The target is the SRP19 subunit of the signal recognition particle from a Thermoplasmata archaeon.

Target sequence: MPDHLYVYPTYLERGASRQDGRRIPATLALENASHEEIEAAARRLGFTATDEPNKQYPRTAFDSAGRVKIQKPPSMPKTRVLRALAEEIRRGRGRSGKP

Starting minibinder sequence: SAERREARAAYAEFIFDNFEILRASANFSAFLKGEDGGLSAAELRRLIRENAKKIERARRLYERLKPFIGLSPEVEEALRRAERLREQAEERLQ

Predicted structure:
Amino acid sequence: MPDHLYVYPTYLERGASRQDGRRIPATLALENASHEEIEAAARRLGFTATDEPNKQYPRTAFDSAGRVKIQKPPSMPKTRVLRALAEEIRRGRGRSGKP
Amino acid sequence: SAERREARAAYAEFIFDNFEILRASANFSAFLKGEDGGLSAAELRRLIRENAKKIERARRLYERLKPFIGLSPEVEEALRRAERLREQAEERLQ
Repeated sequence: MPDHLYVYPTYLERGASRQDGRRIPATLALENASHEEIEAAARRLGFTATDEPNKQYPRTAFDSAGRVKIQKPPSMPKTRVLRALAEEIRRGRGRSGKP
Repeated sequence: SAERREARAAYAEFIFDNFEILRASANFSAFLKGEDGGLSAAELRRLIRENAKKIERARRLYERLKPFIGLSPEVEEALRRAERLREQAEERLQ
């Protein structure tokens, strides 16, 4: 039985409150995180990841921007995955100069 | 099944190794650019030694896992880049 995690950009978004769906501390969060960045970071970290660009976060118009389905080890906490994704996206942005 | 549990455990170890490898690579990259990463030379030397072991383990785990998770050009490139950065950082510290 696969253990999977759907990751929406709002989970990682600095401009979103926790009530809006942010699931990591604002200090770790990113401005304008995209589903493409999430997929690429997940694959660099070694996850099996499927991009679902036409899916939306159910509770806000903010997240018209897709989601990524990640197959994760069952023993790995969801929050550890989300933090690692944000860190890896930020590192990738550092190479391109994005904030 | 026991075989599935073993694969899941190996997969978790592989992912955790990649977390640390990518983090170490960022530290090496910053060092090579002359940026203050907050690490002393001694701490960098320790990180280099630990990273070499993690890269070796990650490659062995990847070979075991490839039949189950498939080829990942992203992981292969990340591991090659990690090796280059570690070697460059080690050379500069000499």

None of these binders has been made or assayed, so every structure and every effect on binding is a prediction.

The first mutant carries E74M and R81K, both in the binder's third helix. E74 lies against the target's R43 and R44, while R81 sits near the like charge of target R95. Predicted binding is weaker, and the starting design remains the baseline. M74 packs against target A40 and R43, leaving R44, and K81 is still a positive charge beside R95. The pair probably gives up an acid near two arginines without relieving the repulsion.

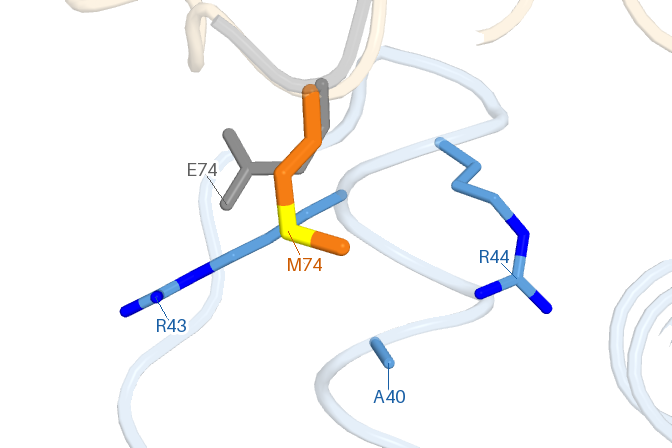
E74M beside target A40, R43 and R44, with the old side chain in gray, the new one in orange and target residues in blue. Throughout, dashed lines are the polar contacts of just the one model drawn; the text goes by what most predictions agree on, which may be fewer bonds.

Y11F, F16S, F19D and L22F all fall on the binder's first helix. Y11 hydrogen bonds to the target backbone at T48 and Q71 and rests on K72 and P73. F16 touches target M76, F19 covers L45, F47, M76 and A84, and L22 meets L45. The combination is predicted to be strongly deleterious. The model cannot place the binder reliably, so there are no new contacts to read. Losing the tyrosine hydroxyl and pressing an aspartate onto a hydrophobic patch are both plausible causes.

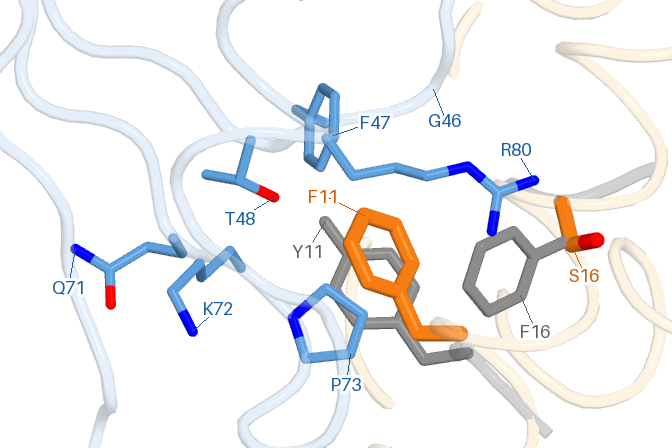
Y11F and F16S laid onto the baseline pose, near target T48, Q71, P73 and R80.

Next come L22D and R23D. The binder's L22 contacts target L45, and R23 forms a salt bridge with target E87 while lying close to R91. By the model, this mutant is far less likely to bind. No convincing complex emerges, perhaps because a hydrophobic contact is lost and two acids arrive near the target's E87 and E88.

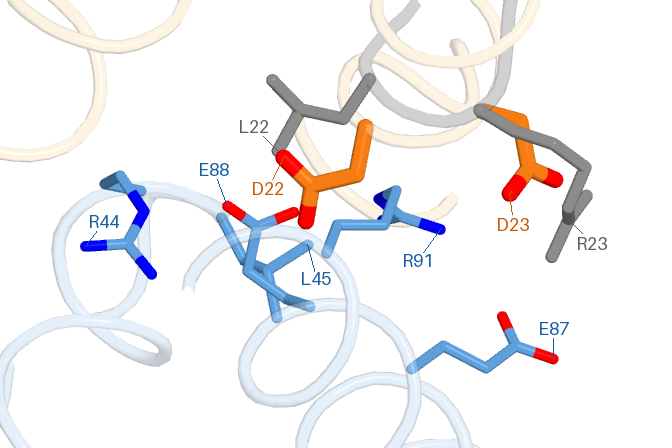
L22D and R23D overlaid on the baseline pose, with target L45, E87, E88 and R91.

Another mutant combines R4M, Y11F, N18F and V75Q. Besides Y11 with its backbone hydrogen bonds, it replaces N18, which packs on target L45 and bonds to its backbone. R4 only grazes target M1, and V75 brushes R43, R44 and G46. Predicted binding is much weaker, with no dependable pose. The two new phenylalanines cannot make side-chain hydrogen bonds, a likely cost, though four simultaneous changes blur the cause.

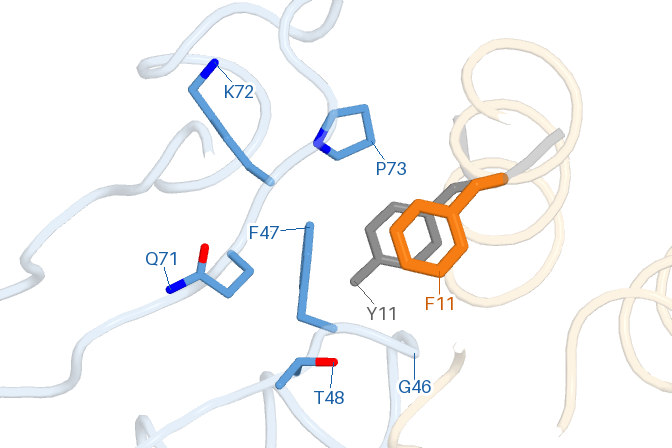
Y11F superimposed on the baseline pose, among target T48, Q71, K72 and P73.

Y11F is then paired with A12G, replacing neighbors that both rest on target P73. The result is far inferior by the score, and the binder's placement is uncertain. Glycine removes a methyl group and tends to loosen a helix, which could compound the loss of the hydroxyl next door.

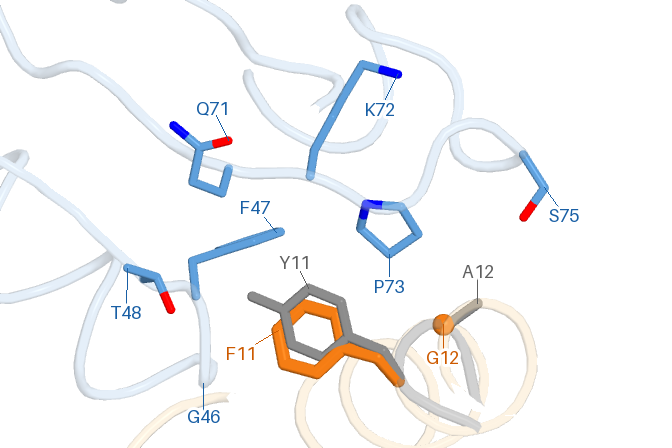
Y11F and A12G laid onto the baseline pose, beside target Q71, K72, P73 and S75.

R8L and Y11I alter the stretch of binder where R8 leans on target P74 and Y11 reaches the backbone of T48 and Q71. The model rates binding as much less likely and offers no trustworthy pose. Isoleucine is short, branched and nonpolar, so it presumably cannot stand in for a ring with a polar tip.

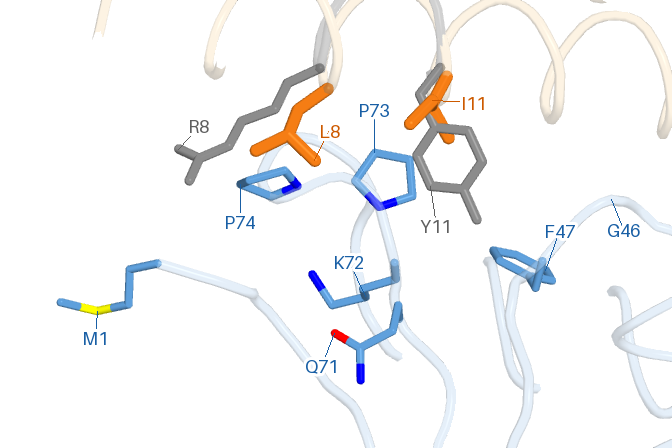
R8L and Y11I overlaid on the baseline pose, with target M1, Q71, P73 and P74.

The following mutant has F19Y and, in the binder's second helix, I69P. F19 sits on the target's L45, F47, M76 and A84, whereas I69 hardly reaches T48. Together they are predicted to be neutral, and neither is kept. Y19 retains A84 and hydrogen bonds to target E87 but leaves the rest of the patch, while P69 stays marginal. The binder's N18 gains a bond to the backbone of target R44 and stops packing on L45. New polar contacts seem roughly to offset lost packing.

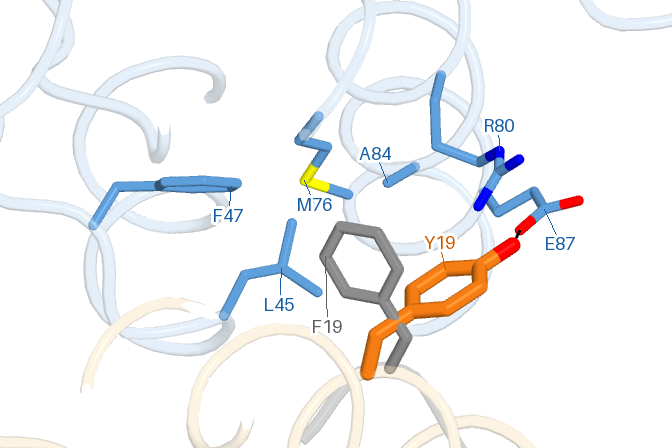
F19Y among target L45, F47, M76, A84 and E87.

Y11F now appears with E74M, changing the tyrosine that bonds to the target backbone and the glutamate against target R43 and R44. Predicted binding drops sharply, and the model settles on no pose. E74M still allowed a defined complex when paired with R81K, so suspicion falls on Y11F. Phenylalanine differs from tyrosine only by the hydroxyl, suggesting that this group helps fix the binder in place.

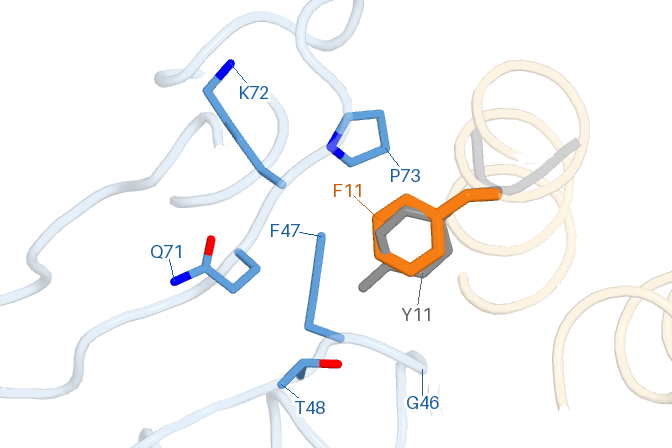
Y11F superimposed on the baseline pose, near target F47, T48, Q71 and P73.

With Y11V and R81P, the residues replaced are that same tyrosine and the arginine near target R95. This pair is predicted to be highly deleterious. No reliable contacts can be assigned. Valine lacks both the ring and the hydroxyl, and proline may distort the third helix, outweighing any relief from charge repulsion.

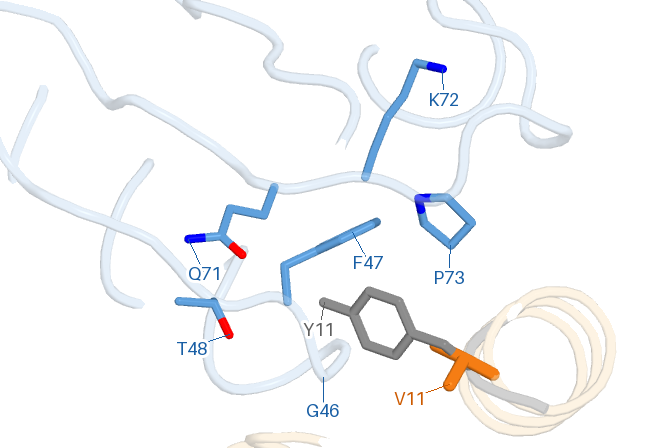
Y11V with target T48, Q71, K72 and P73.

R8Q and A26E lie toward opposite ends of the binder's first helix, where R8 contacts target P74 and A26 contacts target R91. The mutant is superior by the score and becomes the baseline. E26 keeps the packing on R91 and adds a salt bridge to it, while Q8 only skims target P2 and P74. The binder's V75 settles against target R44 and G46, although N18 and L22 ease off L45. Charge pairing is the most visible explanation, but R8Q may contribute.

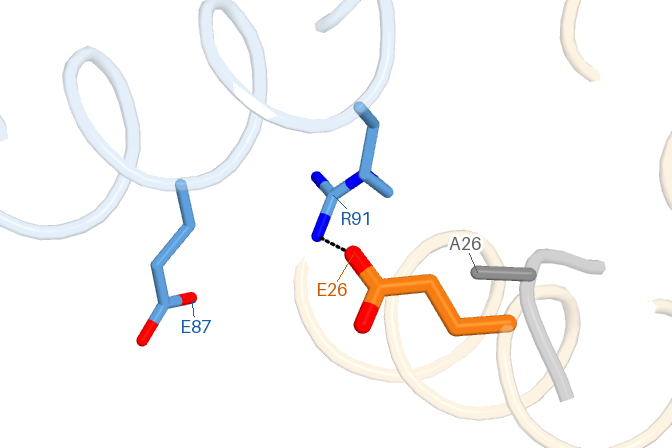
A26E beside target E87 and R91.

From this baseline come L22H and E74S. L22 now sits loosely among target R44, L45, E88 and R91, and E74 still lies on R43 and R44. The model finds this mutant less likely to bind. The pose shifts, with H22 hydrogen bonding to target E88 and the R44 backbone, and S74 to the F47 backbone. Meanwhile the binder's I15 leaves target G46, F19 leaves M76, and N18 loses its bond to L45. The added hydrogen bonds apparently do not repay the disturbance at the center.

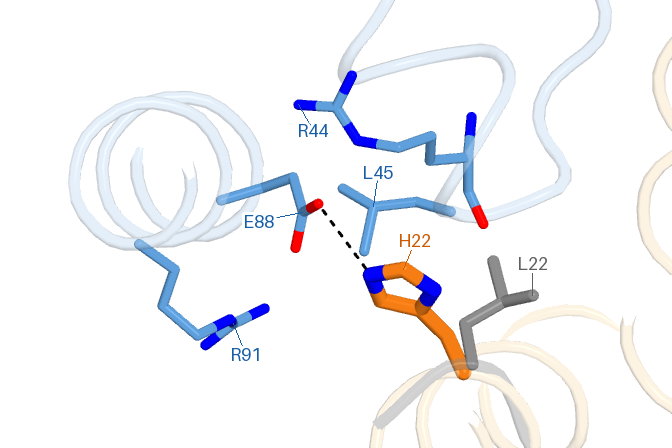
L22H with target R44, L45, E88 and R91, the old binder laid onto the new pose.

E74D and V75L are conservative substitutions in the third helix, where E74 meets target R43 and R44, and V75 meets R44 and G46. Predicted binding is essentially unchanged, and the baseline stays. D74 holds both arginines, L75 keeps only G46, and the binder's L22 returns to target L45. An acid of either length appears to serve at position 74.

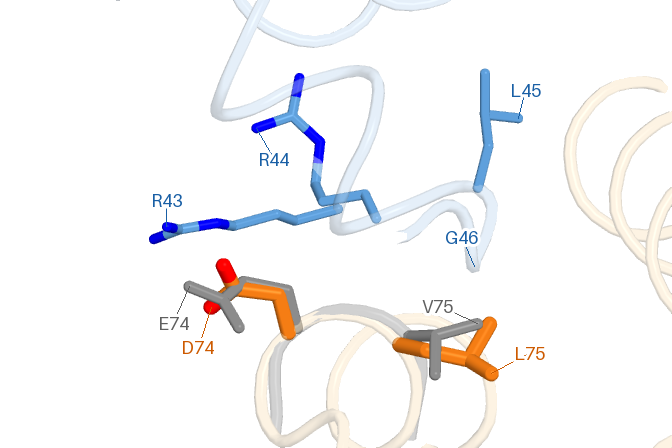
E74D and V75L against target R43, R44, L45 and G46.

Back on the first helix, F16R and R23Y replace a ring lying on target M76 and R80 and an arginine paired with target E87. By the score, the mutant is greatly inferior. Its pose is unresolved. R16 would bring a positive charge up to R80, and Y23 would trade the salt bridge for a bulky ring, so either could be responsible.

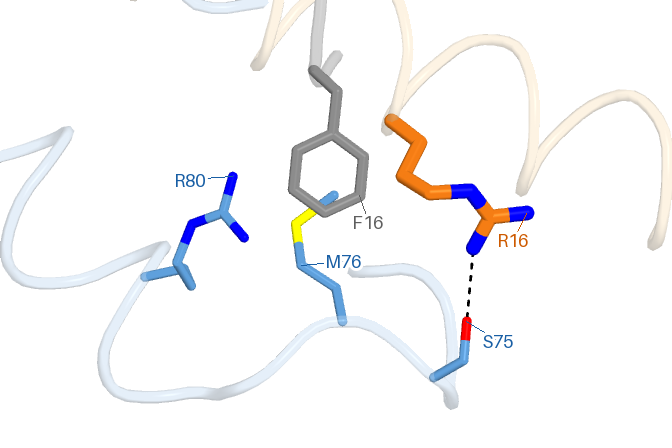
F16R near target S75, M76 and R80.

Q8G and F14W change two lightly engaged binder residues, Q8 near target P2 and P74, and F14 near G46. Binding is predicted to be far weaker, with no credible placement. Such faint contacts do not explain the loss, though glycine might destabilize the helix or tryptophan might crowd its surroundings.

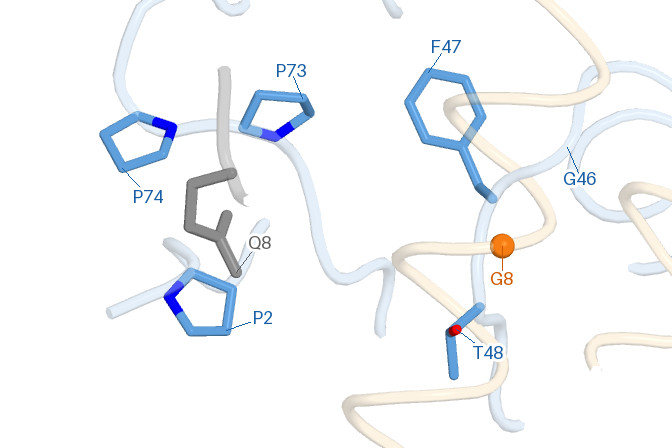
Q8G laid onto the baseline pose, with target P2, P73 and P74.

The next mutant brings together R4E, A12S, R23K and A78V. R4 has no steady partner, A12 rests on target P73, R23 pairs with E87, and A78 touches R44. The set is predicted to be beneficial, and all four enter the baseline. S12 and V78 keep their predecessors' partners, E4 remains free, and K23 gives up E87 and merely grazes R91. The binder's F14 now packs on target G46, and N18 and L22 on L45, although N18's backbone bond, E26's bridge to R91 and V75's contact with R44 are lost. Closer packing around L45 and G46 may account for the gain, which cannot be assigned to one substitution.

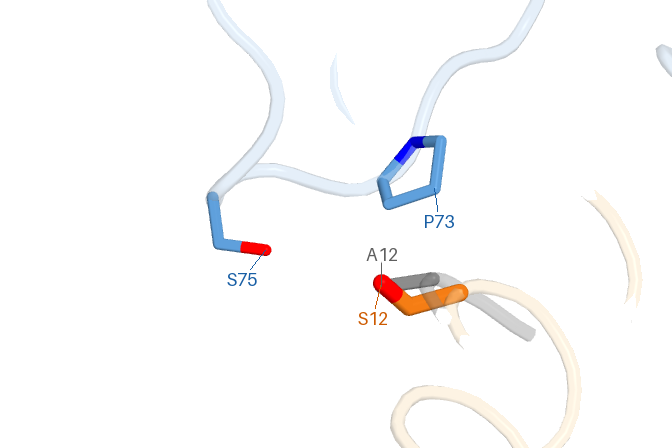
A12S beside target P73 and S75.

I15M and F19Y alter the middle of the interface. I15 contacts target G46, F47, P73 and M76, and F19 contacts L45, F47, M76, R80 and A84. This mutant is much less likely to bind, according to the model, which finds no firm pose. Because F19Y was tolerated in an earlier background, the loss of isoleucine's compact branched shape is the likelier cause, although the two changes may interfere with each other.

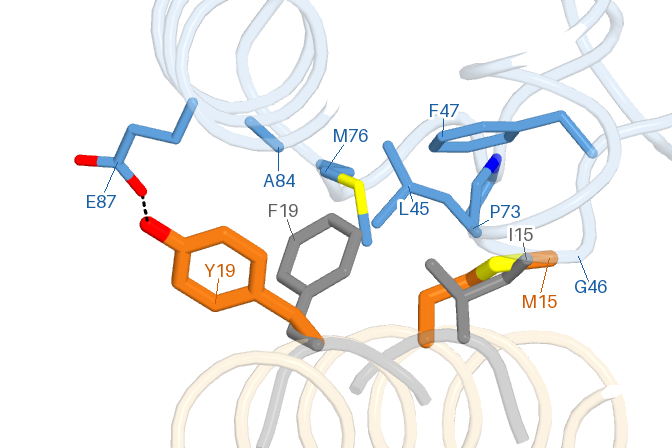
I15M and F19Y among target L45, G46, F47, P73, M76 and A84.

F16Q and F19M replace two binder rings that share target M76 and R80, with F19 also covering L45, F47 and A84. Predicted binding is stronger, and both substitutions are carried forward. Q16 scarcely touches M76, M19 packs on L45, M76 and A84, and the binder's N18 regains its bond to the L45 backbone. Neither ring is indispensable, then. A flexible methionine may cover the patch while letting the helix seat better, though Q16 could share the credit.

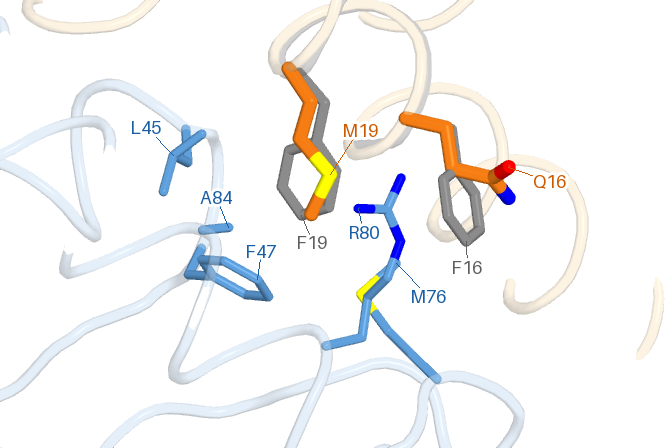
F16Q and F19M with target L45, F47, M76, R80 and A84.

S12Y and L22F enlarge two side chains of the new baseline, S12 on target P73 and L22 on R44, L45 and E88. The pair is predicted to be severely deleterious. Y12 spreads over target K72, P73 and P74, but F22 retains only L45. The binder's M19 loses L45, and E26 exchanges a salt bridge with target R95 for one with R91. The extra bulk probably nudges the helix out of its best fit.

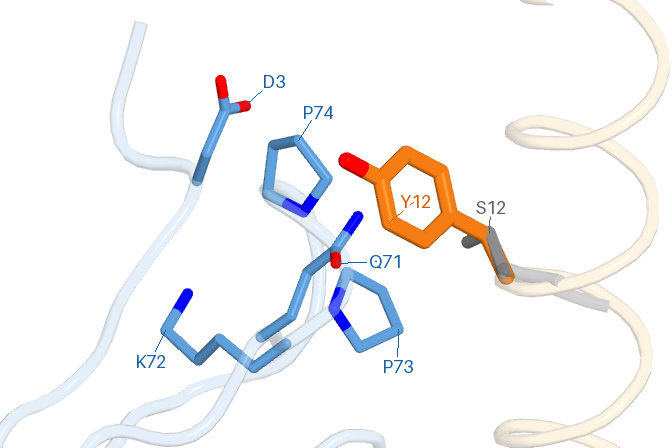
S12Y near target K72, P73 and P74, the old binder laid onto the new pose.

Y11W and E74Y replace the tyrosine bonded to the target's T48 and Q71 backbone and the glutamate on R43 and R44. The score puts this mutant far below the baseline. W11 packs on target P2, Q71, K72 and P73, but bonds to the G46 backbone instead. Y74 keeps both arginines as neighbors without offering a charge. Farther along, the binder's L22 loses target L45 and E88, and E26 stops packing on R95. Tryptophan seems unable to reproduce tyrosine's geometry, and losing the acid may add to the cost.

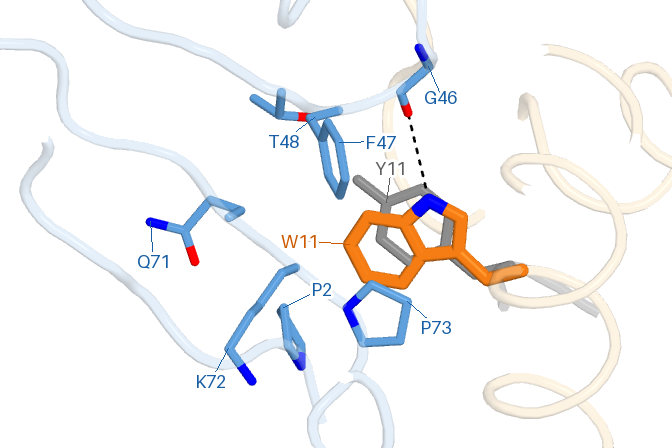
Y11W among target P2, G46, T48, Q71, K72 and P73.

The best design overall is the baseline reached with F16Q and F19M, which also carries R4E, R8Q, A12S, R23K, A26E and A78V. It is far superior to the start by the score, and its predicted interface is confident.

Final sequence: SAEEREAQAAYSEFIQDNMEILKASENFSAFLKGEDGGLSAAELRRLIRENAKKIERARRLYERLKPFIGLSPEVEEVLRRAERLREQAEERLQ

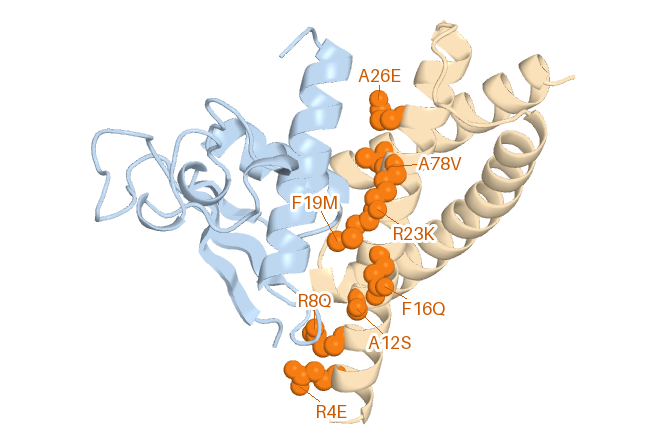
The final complex, with the target in pale blue, the binder in pale orange and side chains that differ from the start as orange spheres.

The predictions favor a binder whose first helix lies across the target's hydrophobic patch of L45, F47, M76 and A84, anchored by tyrosine at binder position 11. That residue bonds to the target backbone at T48 and Q71, and every mutant replacing it fares far worse, although each also carries another change. Binder position 12 suits a small alanine or serine against target P73. The patch is best covered by isoleucine at 15, methionine at 19 and leucine at 22, with asparagine at 18 bonding to the L45 backbone. Position 16 can be a neutral polar residue.

Around this center, the model prefers acids facing the target's arginines: glutamate at binder position 26 for R91 or R95, and glutamate or aspartate at 74 for R43 and R44. Valine at 78 adds packing on target R44. The changes to avoid, all judged from combinations, are charges on the hydrophobic patch, large rings at binder positions 12 and 22, glycine in the first helix, and new hydrogen bonds gained at the expense of the central packing.